Biochemist: The target is a DUF465 domain-containing protein from Pseudomonas: MPVPHDLYQDLKRSKEEVQQKRTKDPLLDSLLNKYSQADAEVVKAEEAKSSDDTVTKLKAKRLEVKDKIVKQLGSSS

The starting antibody Fv, numbered sequentially along each chain, is: VH: EVQLVQSGAEVKKPGESLKISCKGSGYSFSLYYIGWVRQMPGKGLEWMGIIFPYDSDTRYSPSFQGQVTISADKSITTAYLQWSSLKASDTAMYYCARMIFLIGFDYWGQGTLVTVSS VL: DIVMTQTPLSSPVTLGQPASISCRSSQSVLNILGTNVLSWLQQRPGQPPRLLIYDASRRASGVPDRFSGSGAGTDFTLKISRVEAEDVGVYYCMQNFNFQGTFGGGTKVEIK

Structure prediction before any mutation:
């Protein structure tokens, strides 16, 4: 899935930079892992042709986690 | 320096309760996951579960869900593994280890040997 | 559950010769962030495990460069370029995908 390109673009950071920060920022590491899980739930629901309401709620959860990642990267910069 | 120091060896009888500990030092304890790993005599490593002391987010392997309780007290930088009723099959070495999802288990405790026999 | 299958179970090696250990996962451990959530551990006799490799190929601090990891997705390899006496022990792969880790069954490296 090409989601990593979109996420790193949205964060305005390279993959390498984010990976380096994860080794010293365990909250960032945990949030990125949670984002990966939230994305998998969206994909699974879309593949299962779940209702529009279900998919929208899962996308909102994924966005909430992304917003937390953005804040964590800003506070550690 | 990062250290994880576990409580001492235990000899117990079936049906008894037990709580073993893992004290972390040299890092921001609440901000890292702590995991527990079982190694039965002569056997390999088994991933039991992890806890994030910051918010107490706790995850168990299906094999250990309902069999043990993982907890932490961040005020004394200590994680715990506990049984309400030990079985002889719980005889094993138990390790705690610090975890980052990118890295896995980067620092390990010395282990706690638990022996459960009649 | 992601099942991790290691081969061989035992690897007797002449001092100074290479060793190669395989780990296969029942499903991909490459997450959407582009990380292979796969590490290698060493357990010397009578000692706790020690991290060697993470993210499939990155050496942990203090690990000699004779240890290297490779692979992606479902197939991973740990290589020791020249086995030394202190390398005797059991080696485990571990996946850490989706908040539930699992270990491979272990590979014993010993000097013949």
């Amino acid at each position: 899935m090409p989601v990593p390109h979109d996420l790193y673009q949205d964060l305005k950071r390279s993959k390498e930079e984010v990976q380096q920060k994860r080794t010293k920022d365990p909250l960032l590491d945990s949030l990125l892992n949670k984002y990966s899980q939230a994305d998998a739930e969206v994909v699974k629901a879309e593949e299962a042709k779940s209702s529009d309401d279900t998919v929208t709620k899962l996308k909102a959860k994924r966005l909430e986690v992304k917003d937390k990642i953005v804040k964590q990267l800003g506070s550690s910069s | 320096e990062v250290q994880l120091v576990q409580s001492g060896a235990e000899v117990k009888k079936p049906g008894e309760s037990l709580k073993i500990s893992c004290k972390g030092s040299g890092y921001s304890f609440s901000l890292y996951y702590i995991g527990w790993v079982r190694q039965m005599p002569g056997k390999g490593l088994e991933w039991m579960g992890i806890i994030f002391p910051y918010d107490s987010d706790t995850r168990y392997s299906p094999s250990f869900q309902g069999q043990v309780t993982i907890s932490a007290d961040k005020s004394i930088t200590t994680a715990y593994l506990q049984w309400s009723s030990l079985k002889a099959s719980d005889t094993a070495m138990y390790y705690c280890a610090r975890m980052i999802f990118l890295i896995g288990f980067d620092y390990w405790g010395q282990g706690t040997l638990v022996t459960v026999s009649s | 559950d992601i099942v991790m299958t290691q081969t061989p179970l035992s690897s007797p090696v002449t001092l100074g010769q290479p060793a190669s250990i395989s780990c296969r996962s029942s499903q991909s451990v490459l997450n959407i962030l582009g990380t292979n959530v796969l590490s290698w551990l060493q357990q010397r006799p009578g000692q706790p495990p020690r991290l060697l490799i993470y993210d499939a190929s990155r050496r942990a601090s203090g690990v000699p460069d004779r240890f290297s990891g490779s692979g992606a997705g479902t197939d991973f390899t740990l290589k020791i370029s020249r086995v030394e006496a202190e390398d005797v022990g059991v080696y485990y792969c571990m996946q850490n995908f989706n908040f539930q880790g699992t270990f491979g069954g272990g590979t014993k490296v010993e000097i013949k």

Structural biologist: All structures and binding changes here are computed predictions, not measurements.

Biochemist: Heavy-chain Leu102 rests against target Gln19 and Arg22, with a backbone hydrogen bond to Asp29. Is Leu102Phe an upgrade over the starting design?

Structural biologist: No, it's predicted to be a sideways move. The ring keeps those contacts and adds target Thr23, but heavy-chain Phe101 stops packing against target Asp29, perhaps cancelling the gain.

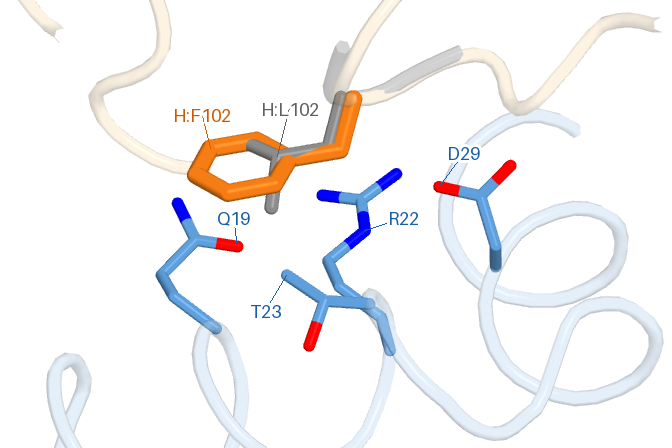
Heavy-chain Leu102Phe, with the old side chain gray, the new one orange, and target Gln19, Arg22, Thr23 and Asp29 blue. Here and below, any dashes link polar atoms that lie close in one sampled model; the text counts only contacts that most of the models share.

Biochemist: The backbone of light-chain Gly34 hydrogen-bonds to target Lys15. How do you rate Gly34Phe?

Structural biologist: Neutral, by prediction. The bond survives, the ring meets target Tyr8 and Lys15, and light-chain Leu33 settles against target Leu7 and Tyr8. Extra packing here apparently adds little.

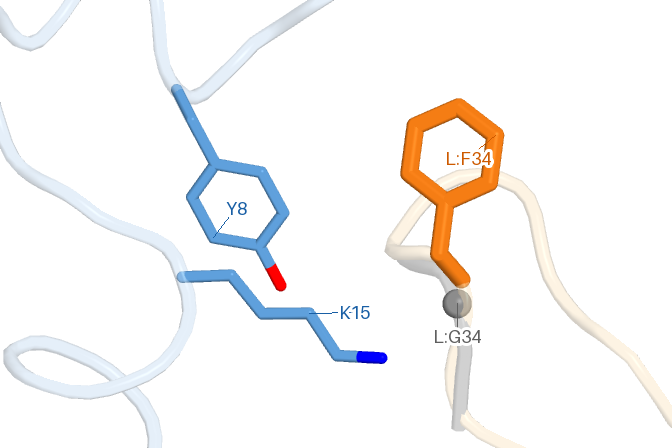
Light-chain Gly34Phe beside target Tyr8 and Lys15.

Biochemist: Heavy-chain Asp57 only grazes target Lys34. Could Asp57Glu weaken the interaction?

Structural biologist: Unlikely; predicted binding stays similar. The longer side chain forms a salt bridge with that lysine, but the cost of pulling water off both charges may offset it.

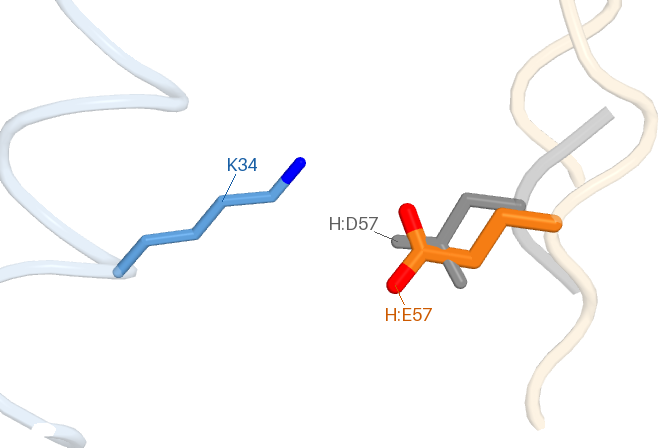
Heavy-chain Asp57Glu beside target Lys34.

Biochemist: Light-chain Asp55 just brushes target Gln19. Is Asp55Met an upgrade?

Structural biologist: No, modelled binding is about level. Methionine packs against the glutamine, though a polar partner probably offers a hydrophobic side chain little reward.

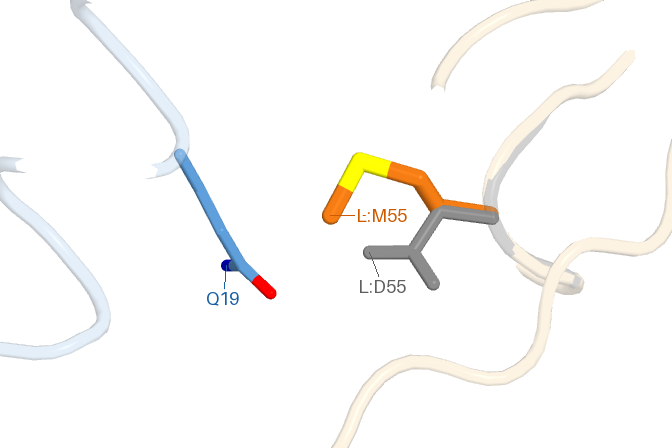
Light-chain Asp55Met beside target Gln19.

Biochemist: Light-chain Arg58 forms a salt bridge with target Glu16. How does Arg58Tyr rate?

Structural biologist: Most likely neutral, the predictions say. Tyrosine finds no lasting partner, and heavy-chain Phe101 loses its packing against target Asp29, so neither that contact nor the bridge seems essential.

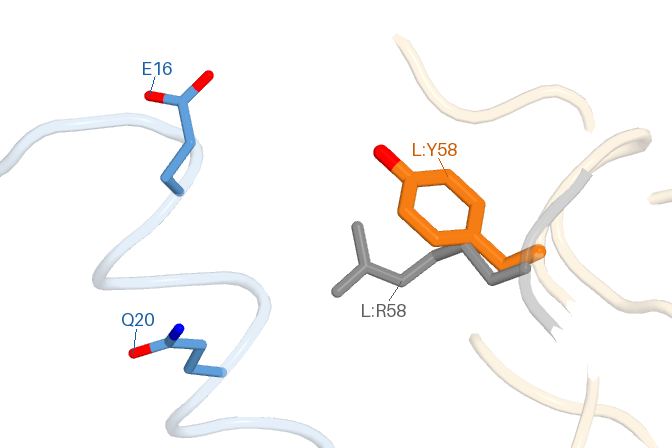
Light-chain Arg58Tyr with target Glu16 and Gln20.

Biochemist: Heavy-chain Leu31 leans on target Leu27. Could Leu31Met weaken binding?

Structural biologist: It's expected to stay similar. Methionine covers the same leucine, and either hydrophobic side chain seems to serve. The starting sequence remains the best design so far.

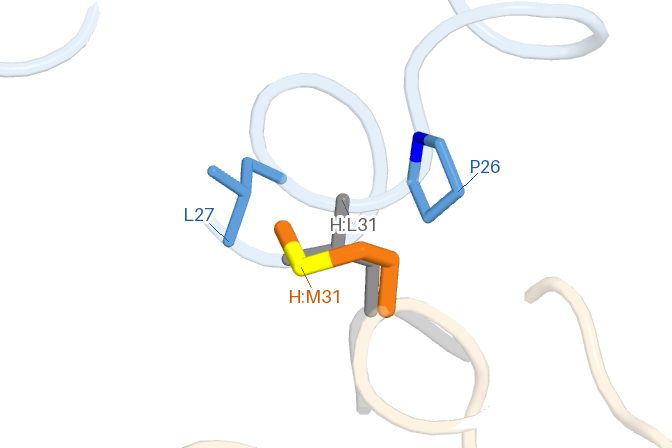
Heavy-chain Leu31Met with target Pro26 and Leu27.

Biochemist: Light-chain Asn96, in CDR-L3, has no consistent contact with the target. Is Asn96His an upgrade?

Structural biologist: Yes, a predicted upgrade, and it carries forward. Histidine has no consistent contact either, and heavy-chain Ile100 loosens against target Asp29, so the contacts don't explain the gain.

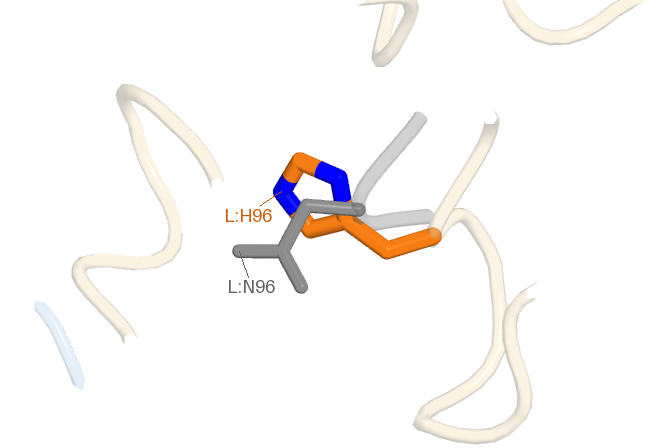
Light-chain Asn96His, with no target residue close enough to draw.

Biochemist: Heavy-chain Phe101, in CDR-H3, lies against target Ser30 and Asn33, and its backbone hydrogen-bonds to Asp29. How do you rate Phe101Asn?

Structural biologist: Very harmful, by prediction. This variant can't be placed reliably on the target, so its contacts are unknown. A small polar amide probably can't replace the ring's broad surface against the helix.

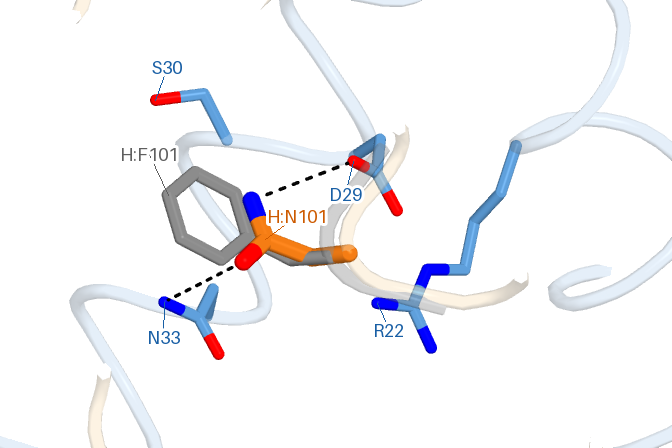
Heavy-chain Phe101Asn with target Arg22, Asp29, Ser30 and Asn33.

Biochemist: Heavy-chain Phe101Tyr adds a hydroxyl to that same ring beside target Ser30 and Asn33. Could it weaken the interaction?

Structural biologist: Yes, predicted binding falls sharply, again without a trustworthy structure. Being aromatic seems insufficient; the site may not tolerate a polar group. Phenylalanine stays.

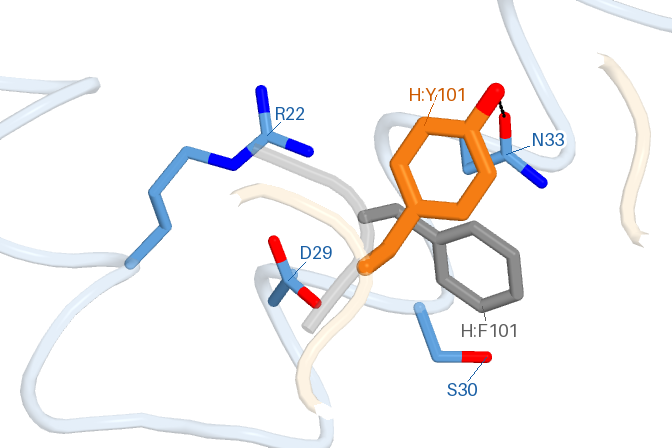
Heavy-chain Phe101Tyr with target Arg22, Asp29, Ser30 and Asn33.

Biochemist: Heavy-chain Ile100 now only skims target Asp29. Light-chain Leu33 touches target Leu32 and makes a backbone hydrogen bond to Tyr8. Is heavy-chain Ile100Met plus light-chain Leu33Ile an upgrade over the best design so far?

Structural biologist: Yes, it's a modelled upgrade, and both mutations are kept. Methionine lies along target Thr23 and Asp29, while isoleucine retains leucine's contacts and adds target Tyr35. Light-chain Asn98 also gains a hydrogen bond to target Ser36. A closer fit may be the reason, but neither mutation can be credited alone.

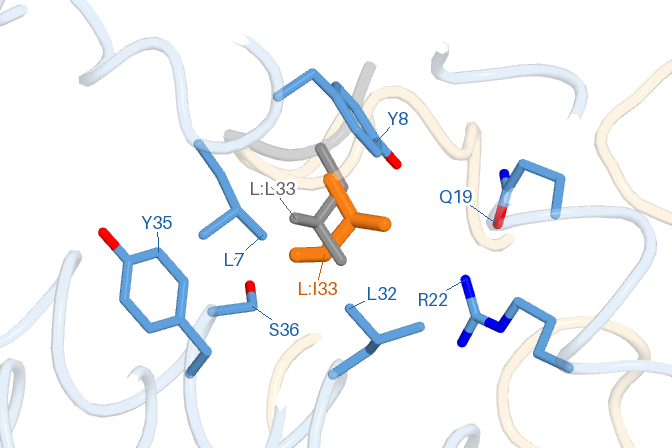
Light-chain Leu33Ile among target residues including Tyr8, Leu32 and Tyr35.

Biochemist: In this new background, heavy-chain Phe101 still contacts target Asp29, Ser30 and Asn33. How does Phe101Tyr rate here?

Structural biologist: It's predicted to be very harmful. Tyrosine holds on to target Asp29 and Asn33 but loses Ser30. Heavy-chain Tyr33 and Phe52 pick up that serine, and heavy-chain Asp55 forms a salt bridge with target Lys34. However, heavy-chain Leu31 leaves target Leu27, and light-chain Asn31 and Asn98 lose contacts with target Ser36. The hydroxyl may force the whole interface to shift.

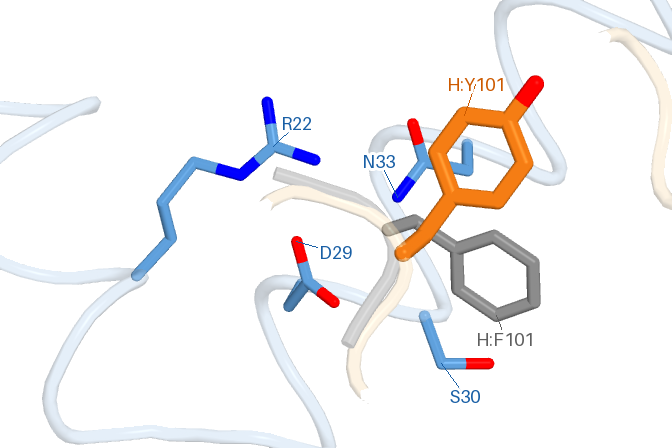
Heavy-chain Phe101Tyr beside target Arg22, Asp29, Ser30 and Asn33.

Biochemist: Light-chain Ile33, in CDR-L1, nestles against target Leu32 and Tyr35, its backbone bonded to Tyr8. Could Ile33Phe weaken binding?

Structural biologist: Yes, weaker binding is expected. The ring touches target Leu7, Tyr8 and Leu32 but loses Tyr35, and the backbone bond switches to Lys15. Light-chain Asn31 also slips off target Ser36. The extra bulk probably displaces the loop.

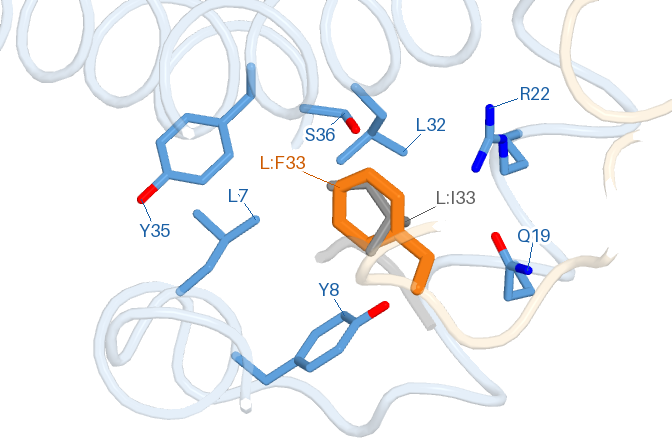
Light-chain Ile33Phe among target residues including Leu7, Tyr8, Leu32 and Tyr35.

Biochemist: Light-chain Asn31 touches target Ser36, and light-chain Ile32 sits among target Pro4, Tyr35, Ser36 and Asp39. Is Asn31Leu with Ile32Arg an upgrade?

Structural biologist: No, a predicted downgrade. Leucine hardly reaches target Ser36. Arginine forms a salt bridge with target Asp39 and reaches Val43, but gives up Tyr35 and Ser36 and approaches the target's positively charged Arg62. Heavy-chain packing shifts, and light-chain Asn98 loses its bond to target Ser36. Repulsion and lost packing may both contribute, though the mutations' effects can't be separated.

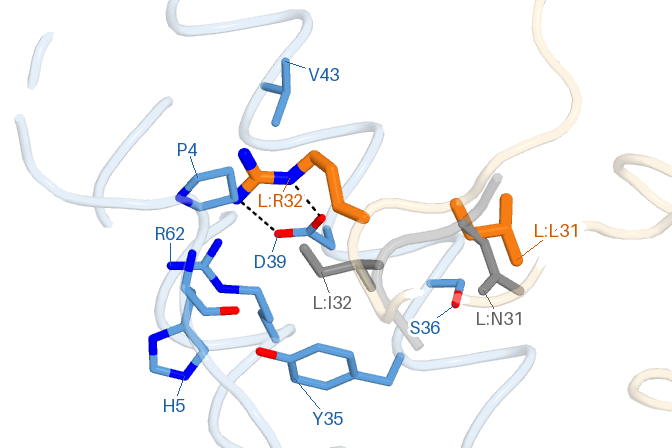
Light-chain Asn31Leu and Ile32Arg with target residues including Pro4, Tyr35, Ser36, Asp39 and Arg62.

Biochemist: Heavy-chain Arg59 makes only glancing contact with target Gln37. How do you rate Arg59Thr?

Structural biologist: Harmful, according to the predictions, so arginine stays. Threonine makes no stable contact with the target, but losing so faint a touch hardly explains the drop.

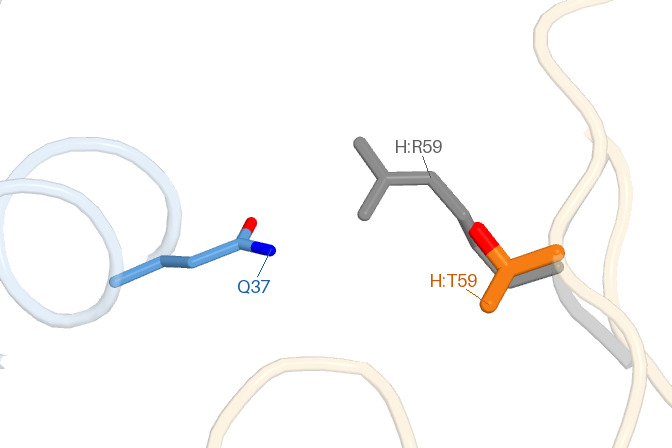
Heavy-chain Arg59Thr with target Gln37.

Biochemist: Light-chain Asn98 hydrogen-bonds to target Ser36 and the backbone of Gln37, and packs against that glutamine. Could Asn98His weaken the interaction?

Structural biologist: Unlikely; it's predicted to strengthen it, and it's kept. Histidine preserves those contacts, packs against target Ser36 and bonds to its backbone, while its own backbone bonds to target Asn33. Light-chain Ile32 gains a backbone bond to target Ser36 as light-chain Asn31 lets go. The ring probably suits this polar helix face by combining hydrogen bonding with packing.

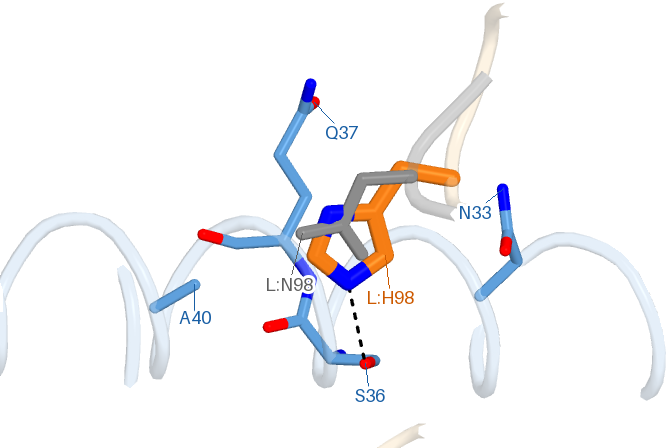
Light-chain Asn98His with target Asn33, Ser36, Gln37 and Ala40.

Biochemist: Which design is best overall?

Structural biologist: The one with heavy-chain Ile100Met and light-chain Leu33Ile, Asn96His and Asn98His. Its interface is confidently modelled, and it's predicted to bind far better than the start: VH: EVQLVQSGAEVKKPGESLKISCKGSGYSFSLYYIGWVRQMPGKGLEWMGIIFPYDSDTRYSPSFQGQVTISADKSITTAYLQWSSLKASDTAMYYCARMMFLIGFDYWGQGTLVTVSS VL: DIVMTQTPLSSPVTLGQPASISCRSSQSVLNIIGTNVLSWLQQRPGQPPRLLIYDASRRASGVPDRFSGSGAGTDFTLKISRVEAEDVGVYYCMQHFHFQGTFGGGTKVEIK

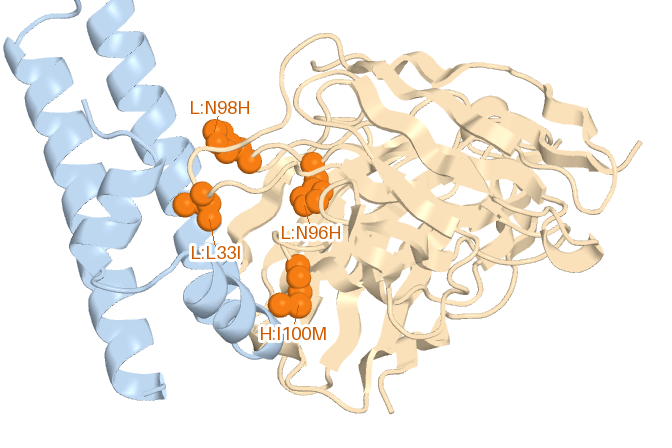
The final complex, target pale blue and binder pale orange, with side chains that differ from the start as orange spheres.

Biochemist: What does this target want from a binder?

Structural biologist: The predictions favor a close fit along the target helix from Pro26 to Asp39. In the heavy chain, that means phenylalanine at 101, with the backbones of 101 and 102 bonded to target Asp29. Position 102 accepts leucine or phenylalanine, and 31 leucine or methionine.

In the light chain, they favor compact hydrophobic residues at 32 and 33, histidine at 98 against target Ser36 and Gln37, and retain the neighbouring light-chain Phe99 against target Asn33, Lys34 and Gln37. Light-chain Ile33 and heavy-chain Met100 are favored as a pair. Light-chain His96 and heavy-chain Arg59 are preferred for unclear reasons.

They disfavor polar groups at heavy-chain 101, a bulky ring at light-chain 33, and light-chain Leu31 combined with Arg32. Adding a salt bridge or extra packing around this core brings little predicted benefit.